# Varying a minibinder against GreA

Our target is transcription elongation factor GreA from the Parcubacteria group: MEITYLSQEKYDELQNELGQLKKEGRQAVAKRLKHAKELGDLSENAEYQEAREEQSRLEKKISEIEELLRAASIIKKSSGTATVRIGSRVKLEKNGDTFTYNIVGSNEARPTGGMISNESPVGRALLGHKAGDTVSVQTAAGLNTYKIVAIE

Our starting minibinder is: GKKRRKRLKRELEIVLDQANDFYRDILRKIKKDEIDEKVVKKIYKTYFRIVRKLLFFVKEGVLPPKRLFFVDYFEDVAYDAEIILFKKLQ

Predicted complex (target, then binder):
Amino acid sequence: MEITYLSQEKYDELQNELGQLKKEGRQAVAKRLKHAKELGDLSENAEYQEAREEQSRLEKKISEIEELLRAASIIKKSSGTATVRIGSRVKLEKNGDTFTYNIVGSNEARPTGGMISNESPVGRALLGHKAGDTVSVQTAAGLNTYKIVAIE
Amino acid sequence: GKKRRKRLKRELEIVLDQANDFYRDILRKIKKDEIDEKVVKKIYKTYFRIVRKLLFFVKEGVLPPKRLFFVDYFEDVAYDAEIILFKKLQ
Repeated sequence: MEITYLSQEKYDELQNELGQLKKEGRQAVAKRLKHAKELGDLSENAEYQEAREEQSRLEKKISEIEELLRAASIIKKSSGTATVRIGSRVKLEKNGDTFTYNIVGSNEARPTGGMISNESPVGRALLGHKAGDTVSVQTAAGLNTYKIVAIE
Repeated sequence: GKKRRKRLKRELEIVLDQANDFYRDILRKIKKDEIDEKVVKKIYKTYFRIVRKLLFFVKEGVLPPKRLFFVDYFEDVAYDAEIILFKKLQ
């Protein structure tokens, strides 16, 4: 995975834009598609075709921002807080319980002993975040959410 | 008594070692693109066997229930493998 370097400000702007596209953008496109379907024959309906094209552009933009944020490495002008890196010792919270983990390479991983892989879903989600951040990982049982309490 | 509890703690350490090996093995198979249907079935069979053993140790009082949070990390890598298989079958 190729790393994309962003300032914290730009990262936050993209996160906000992503949220707006997912909520307001998808709602607007859904309304437009519904309205076009109510106007008649879909095979000849220019409004329906335009709405579908708008949907495609919206989803492409969402995907592009998601990829950019996933690959992002934040460049800091001054050291205000540490971020999670390979070698970091991270205190996590889930469901009221707290745990301290070392982020390590896959060959060194022993999660029962507090060492989680940087290549695992949780490890990947933690990299680049700071204390106070919340990260989520999609699992078979649903969305697992972890709060970063401290980086030591 | 004390003898049985010491034996169960030794057995727990063996199961914890097996869980860590399993975690690393899944990650290695993902990295090497060695995921297929047979591998995923074995991953889940092993995952459930380990979980059942861990729950037994909780029942016997040798493993505190809060120590089970690491099971989520095993599940996460197993699911990662399942998603890779799903994409290969399309």

Nothing here comes from an experiment; every structure and every outcome is a prediction.

## Around target K94 and the R110–T112 loop

For D72→G, predicted binding to the target is lower. D72, on the binder's third helix, forms a salt bridge with target K94, whereas glycine makes no lasting contact. Binder Y23, F69 and Y73 also lose contacts, so removing the side chain may loosen the wider interface, perhaps helped by glycine's poor fit in helices. The starting design remains the current lead.

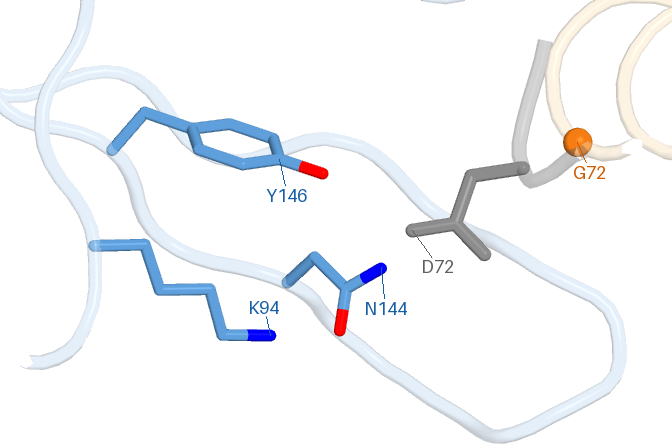
D72→G near target K94, N144 and Y146, with the old side chain in gray, the new residue in orange and the target's residues in blue. In every panel, a dashed line is a polar contact in that particular model; the text goes by what most predictions agree on, which may be fewer bonds.

Consider N20→D, on the first helix, which improves binding in the prediction. Both side chains rest against target R110 and T112 and hydrogen-bond to T112, including its backbone. With the contacts unchanged, our likeliest explanation is charge: aspartate keeps asparagine's shape while placing a negative group near the positive R110. We carry D20 forward.

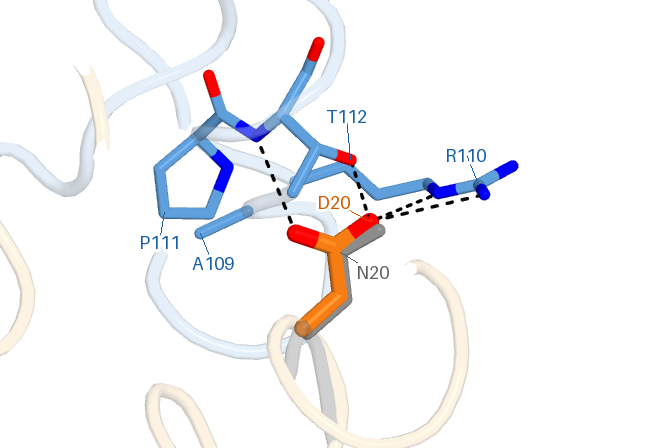
N20→D beside target A109 through T112, with the old binder laid onto the new pose.

For the D20→F variant, the interface is predicted to bind far worse. Where aspartate hydrogen-bonds to target T112, a phenyl ring cannot, and its bulk may crowd the loop. That is an inference, because this variant cannot be placed reliably on the target. We keep D20.

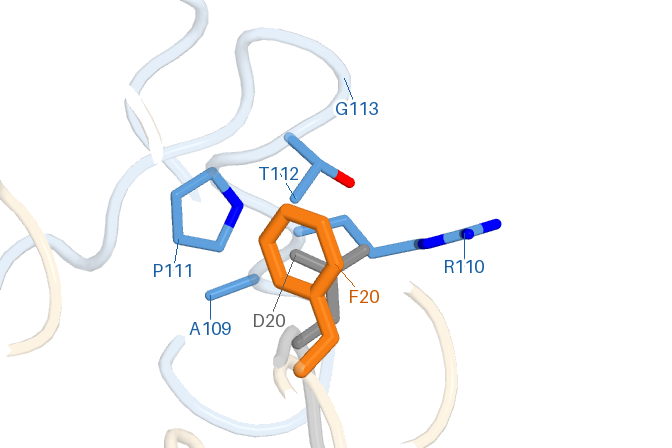
D20→F laid onto the earlier design's pose, beside target A109 through G113.

The L16→S variant loses predicted affinity. One turn from binder D20, leucine and serine both touch target T112, so the contacts alone don't explain the loss. A small polar side chain may suit this spot, or the helix, less well. A new contact between binder F86 and target S56 does not make up for it, and L16 stays.

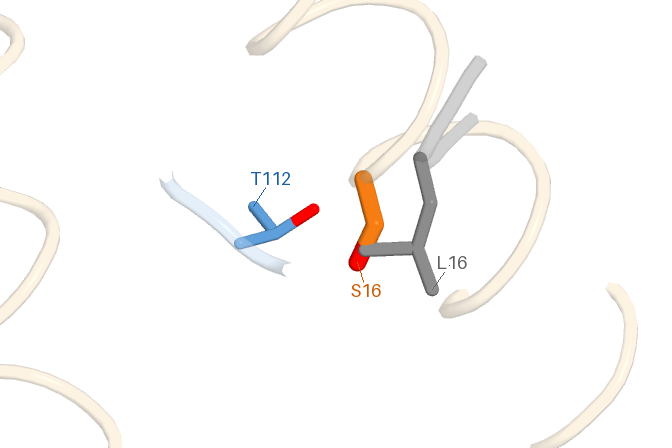
L16→S next to target T112.

## The third helix across from target P111 and T139

According to the prediction, the F74→L variant binds better than the current lead. The binder's phenylalanine lies against target P111, while leucine only grazes it. Why should less contact help? Perhaps the smaller, still hydrophobic side chain lets its neighbors settle more comfortably, though the contacts don't establish that. L74 joins D20 in the current lead.

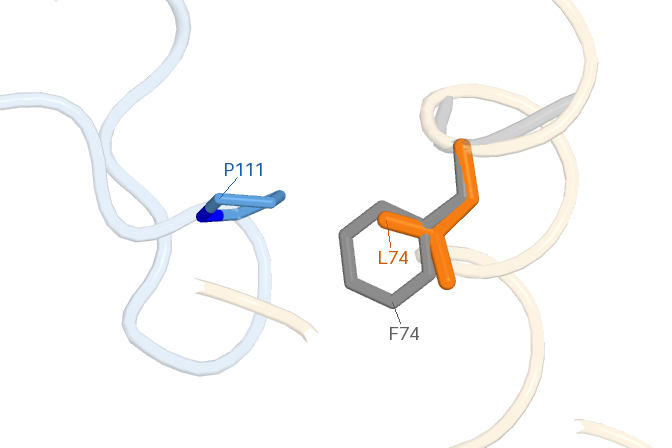
F74→L beside target P111, with the old binder laid onto the new pose.

So, Y79→L versus the current lead: the variant is expected to bind more weakly. The binder's tyrosine spreads over target Q138, T139 and A140, and leucine no longer reaches Q138. Binder E75 and D76 pick up contacts with the same stretch, but these apparently cannot replace the broad ring. We keep Y79.

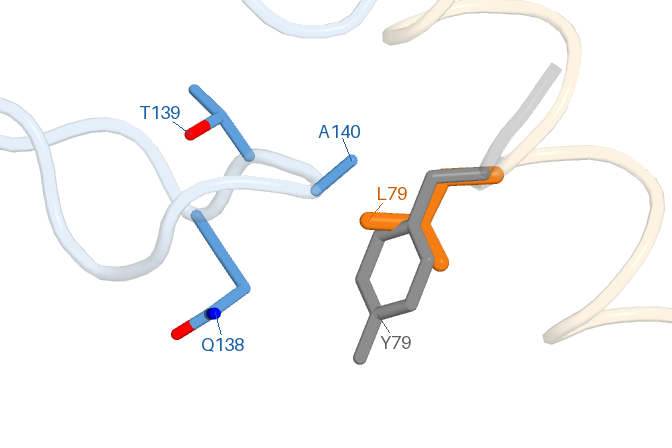
Y79→L alongside target Q138, T139 and A140.

## The first helix along target A109–T112

For D20→K, computed binding is far lower. In the current lead, D20 now shows a salt bridge to target R110 and a contact with P111, alongside its hydrogen bonds to T112. The lysine variant yields no dependable bound structure. A long, positive side chain would plausibly repel R110, and it cannot accept hydrogen bonds as aspartate does. D20 stays.

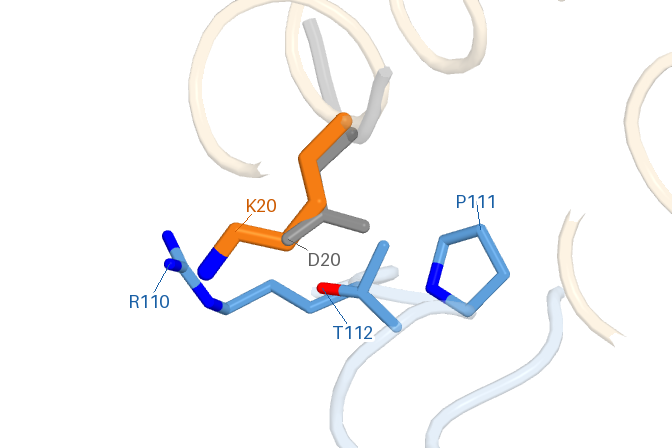
D20→K laid onto the earlier design's pose, near target R110, P111 and T112.

Consider L16→A, which tends to leave predicted binding alone. Alanine touches target T112 just as leucine does. Set this beside the serine result, and lost bulk looks an unlikely cause of that decline; polarity or a weaker preference for helix fits better. With no clear gain, the current lead keeps L16.

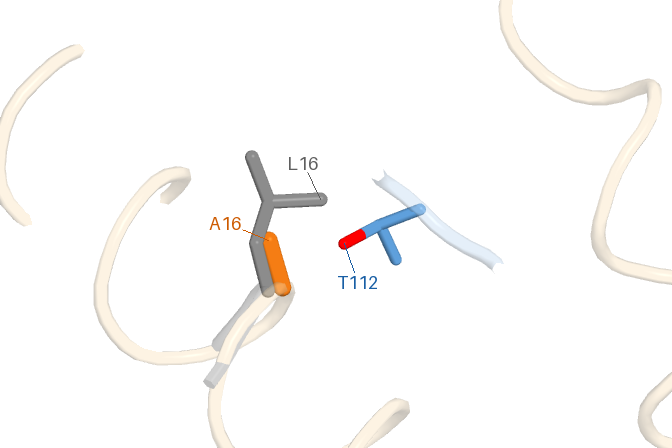
L16→A next to target T112.

For the Y23→V variant, the modelled interface binds about as well as before. The binder's tyrosine touches target A109, P111 and S117, and hydrogen-bonds to S120 and the S117 backbone. Valine retains only P111. But binder Y73 leaves target Y101, meets P111 and takes over those hydrogen bonds, so one tyrosine may be covering for the other. We stay with Y23.

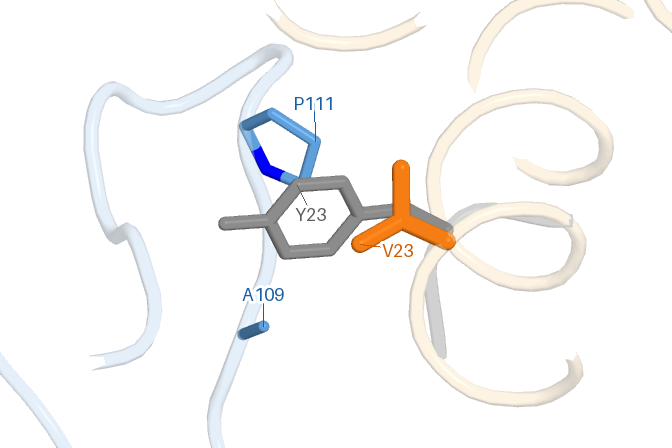
Y23→V near target A109 and P111, with the old binder laid onto the new pose.

## Target Y101, I116 and the neighboring loop

The Y73→A variant gains predicted affinity. From the third helix, tyrosine presses against target Y101, I116 and V122, while alanine only brushes Y101, P111 and I116. Now look at the neighbors: binder F69 reaches target G114, and binder D76 meets target V122 and hydrogen-bonds to its backbone. Removing the ring may let the helix seat more closely. We carry A73 forward with D20 and L74.

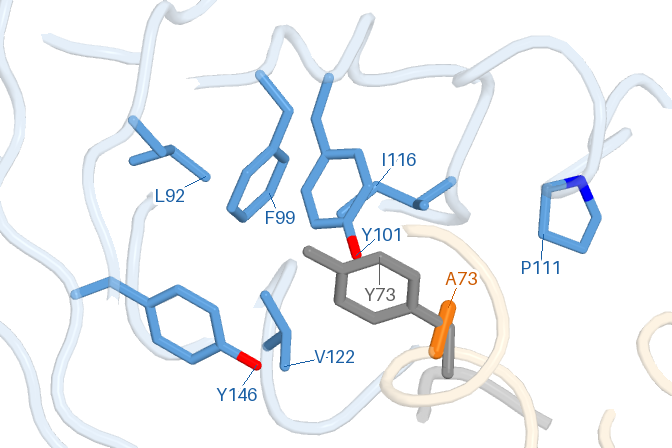
Y73→A among target residues including F99, Y101, P111, I116 and V122.

According to the prediction, the D20→Y variant binds far worse than the current lead. Tyrosine still leans on target R110, but the salt bridge is gone, as are the contact with P111 and the hydrogen bonds to T112. Binder R24 shifts toward the backbone of target S106 and N107, and binder Y23 loses its hydrogen bond to target S120. As with phenylalanine, a ring seems a poor match for this compact polar site, and we keep D20.

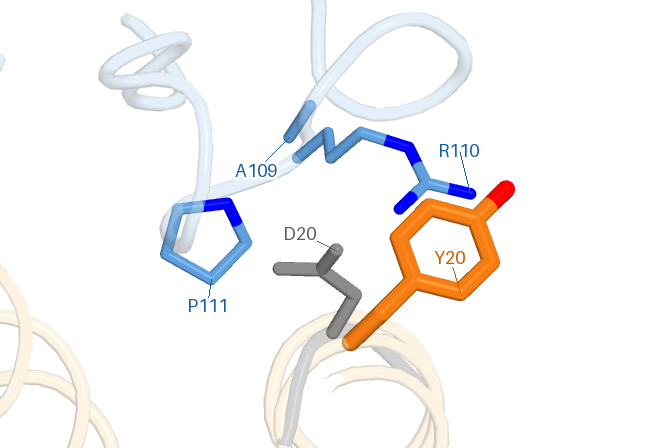
D20→Y beside target A109, R110 and P111, with the old binder laid onto the new pose.

## Along the third helix

So, F86→K versus the current lead: they are predicted to bind about the same. This position lies near the end of the third helix, and neither residue holds a contact with the target. That probably explains why trading a ring for a charge matters so little. F86 stays.

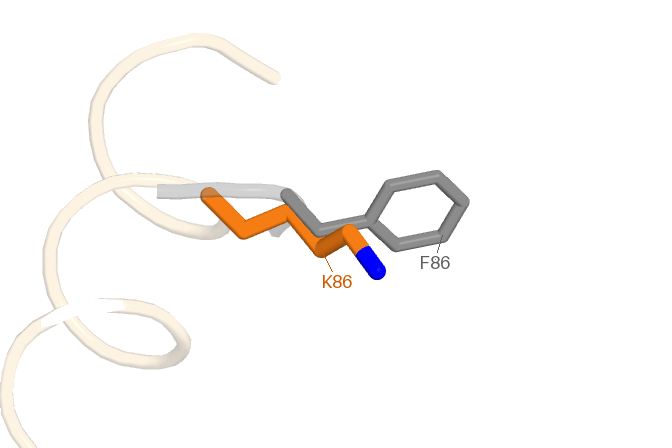
F86→K, with no target residue close enough to be drawn.

For D76→V, predicted binding is steady. Valine keeps aspartate's contacts with target P121 and V122 and adds V137, but gives up the hydrogen bond to the V122 backbone. Among other shifts, binder E75 gains a hydrogen bond to target T139, and binder L27 leaves target S106. Gains and losses seem to cancel, and we retain D76.

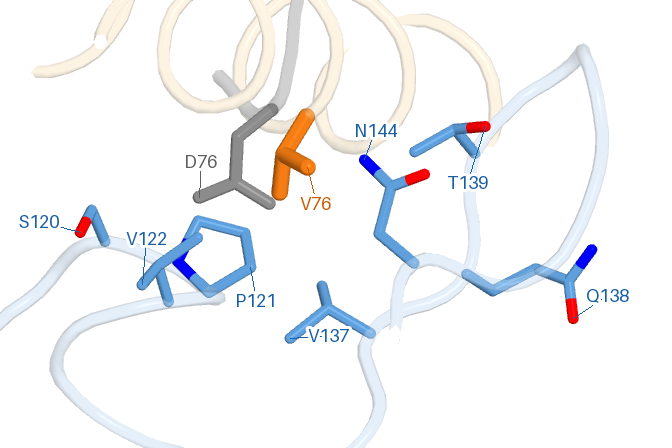
D76→V among target residues including P121, V122, V137 and T139.

Consider D72→F, which leaves computed binding much as it is. The salt bridge with target K94 gives way to a ring lying against that same lysine. Recall that glycine, in the starting design, loses this contact altogether and fares worse. We can infer that a side chain able to reach K94 or support the helix matters more than the charge itself. The current lead keeps D72.

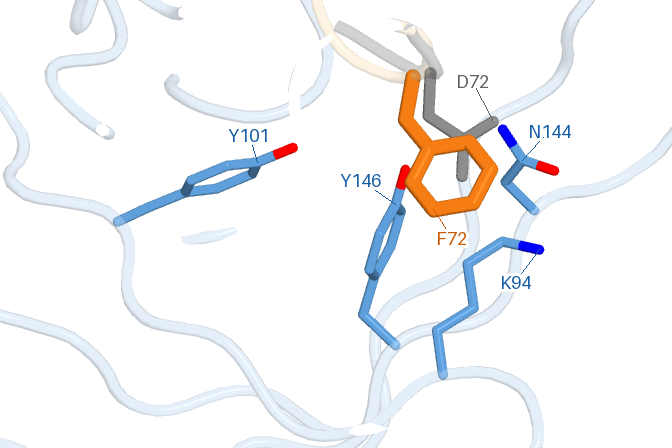
D72→F near target K94, Y101, N144 and Y146.

For the D80→E variant, the interface is expected to bind essentially no differently. Both acids touch target P121 and form a salt bridge with R124, so the extra length appears tolerable. Binder D76 loses its hold on target V122, and binder L27 on target S106, with no evident net cost. We keep D80.

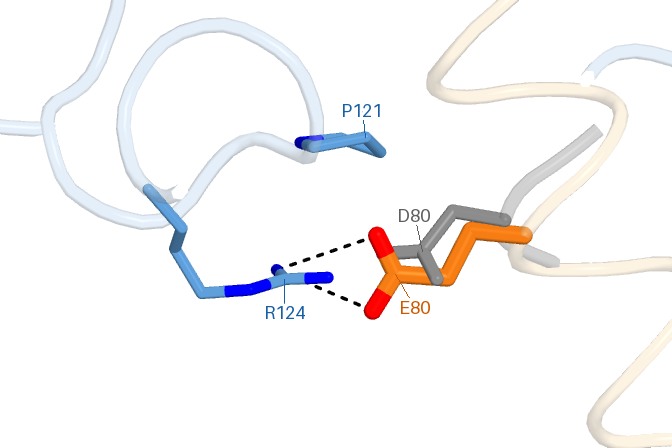
D80→E beside target P121 and R124.

The E75→D variant roughly keeps its predicted affinity. The binder's glutamate only skims target T139, A140 and A141, and the shorter aspartate skims T139 alone. There is presumably little to lose at this edge, and the mutation is not carried forward.

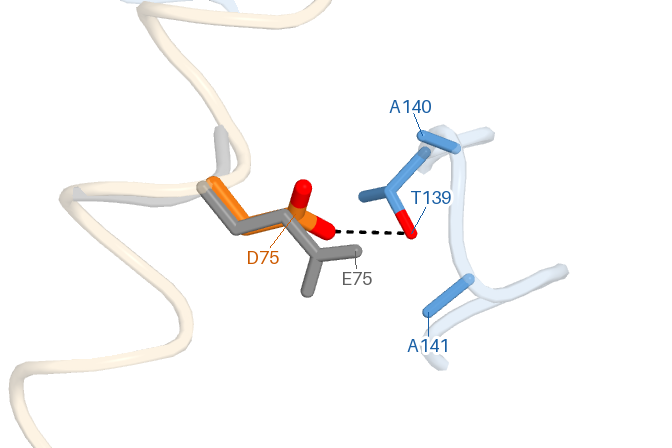
E75→D near target T139, A140 and A141.

## The whole interface

The best design of the series carries N20→D, F74→L and Y73→A. It is predicted to bind far better than the starting design, and its interface is modelled with confidence.

Its sequence is: GKKRRKRLKRELEIVLDQADDFYRDILRKIKKDEIDEKVVKKIYKTYFRIVRKLLFFVKEGVLPPKRLFFVDALEDVAYDAEIILFKKLQ

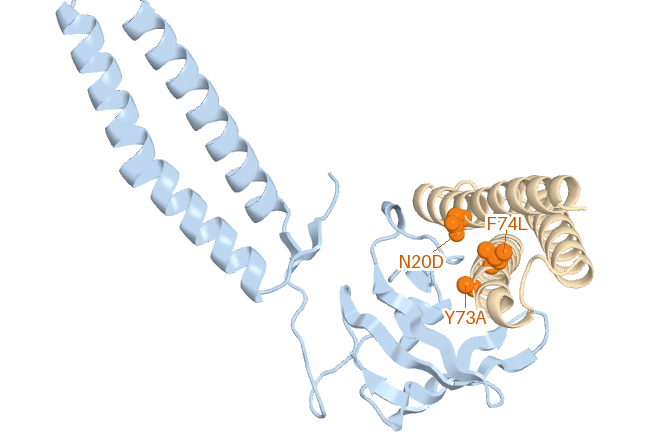
The final complex, with the target in pale blue, the binder in pale orange and the side chains from N20→D, F74→L and Y73→A as orange spheres.

What, then, does this target want? On the first helix, the predictions most clearly favor a short, acidic hydrogen-bond acceptor at binder position 20, facing target R110 and T112. Aspartate does best, asparagine comes next, and the aromatic rings and lysine do far worse. Binder position 16 favors a nonpolar residue, leucine or alanine, over serine. Binder Y23 hydrogen-bonds to target S117 and S120; valine is tolerated there with binder Y73 present, but we cannot assume the same with A73. Binder R24, L27 and K31 extend this face, and R67, F69 and F70 add contacts from the third helix, though none of these is varied here.

Along the rest of that helix, the predictions favor smaller nonpolar residues at binder positions 73 and 74, alanine and leucine respectively, but a broad tyrosine at 79 against target Q138 through A140. Binder position 72 does well with either an acid or a ring reaching target K94, position 76 with aspartate or valine against target P121 and V122, and position 80 with either acid opposite target R124. The mutations tried at binder positions 75 and 86 make little difference.

The predictions steer us away from bulk or positive charge at binder position 20, serine at 16, glycine at 72, aromatic rings at 73 and 74, and trading the ring at 79 for leucine.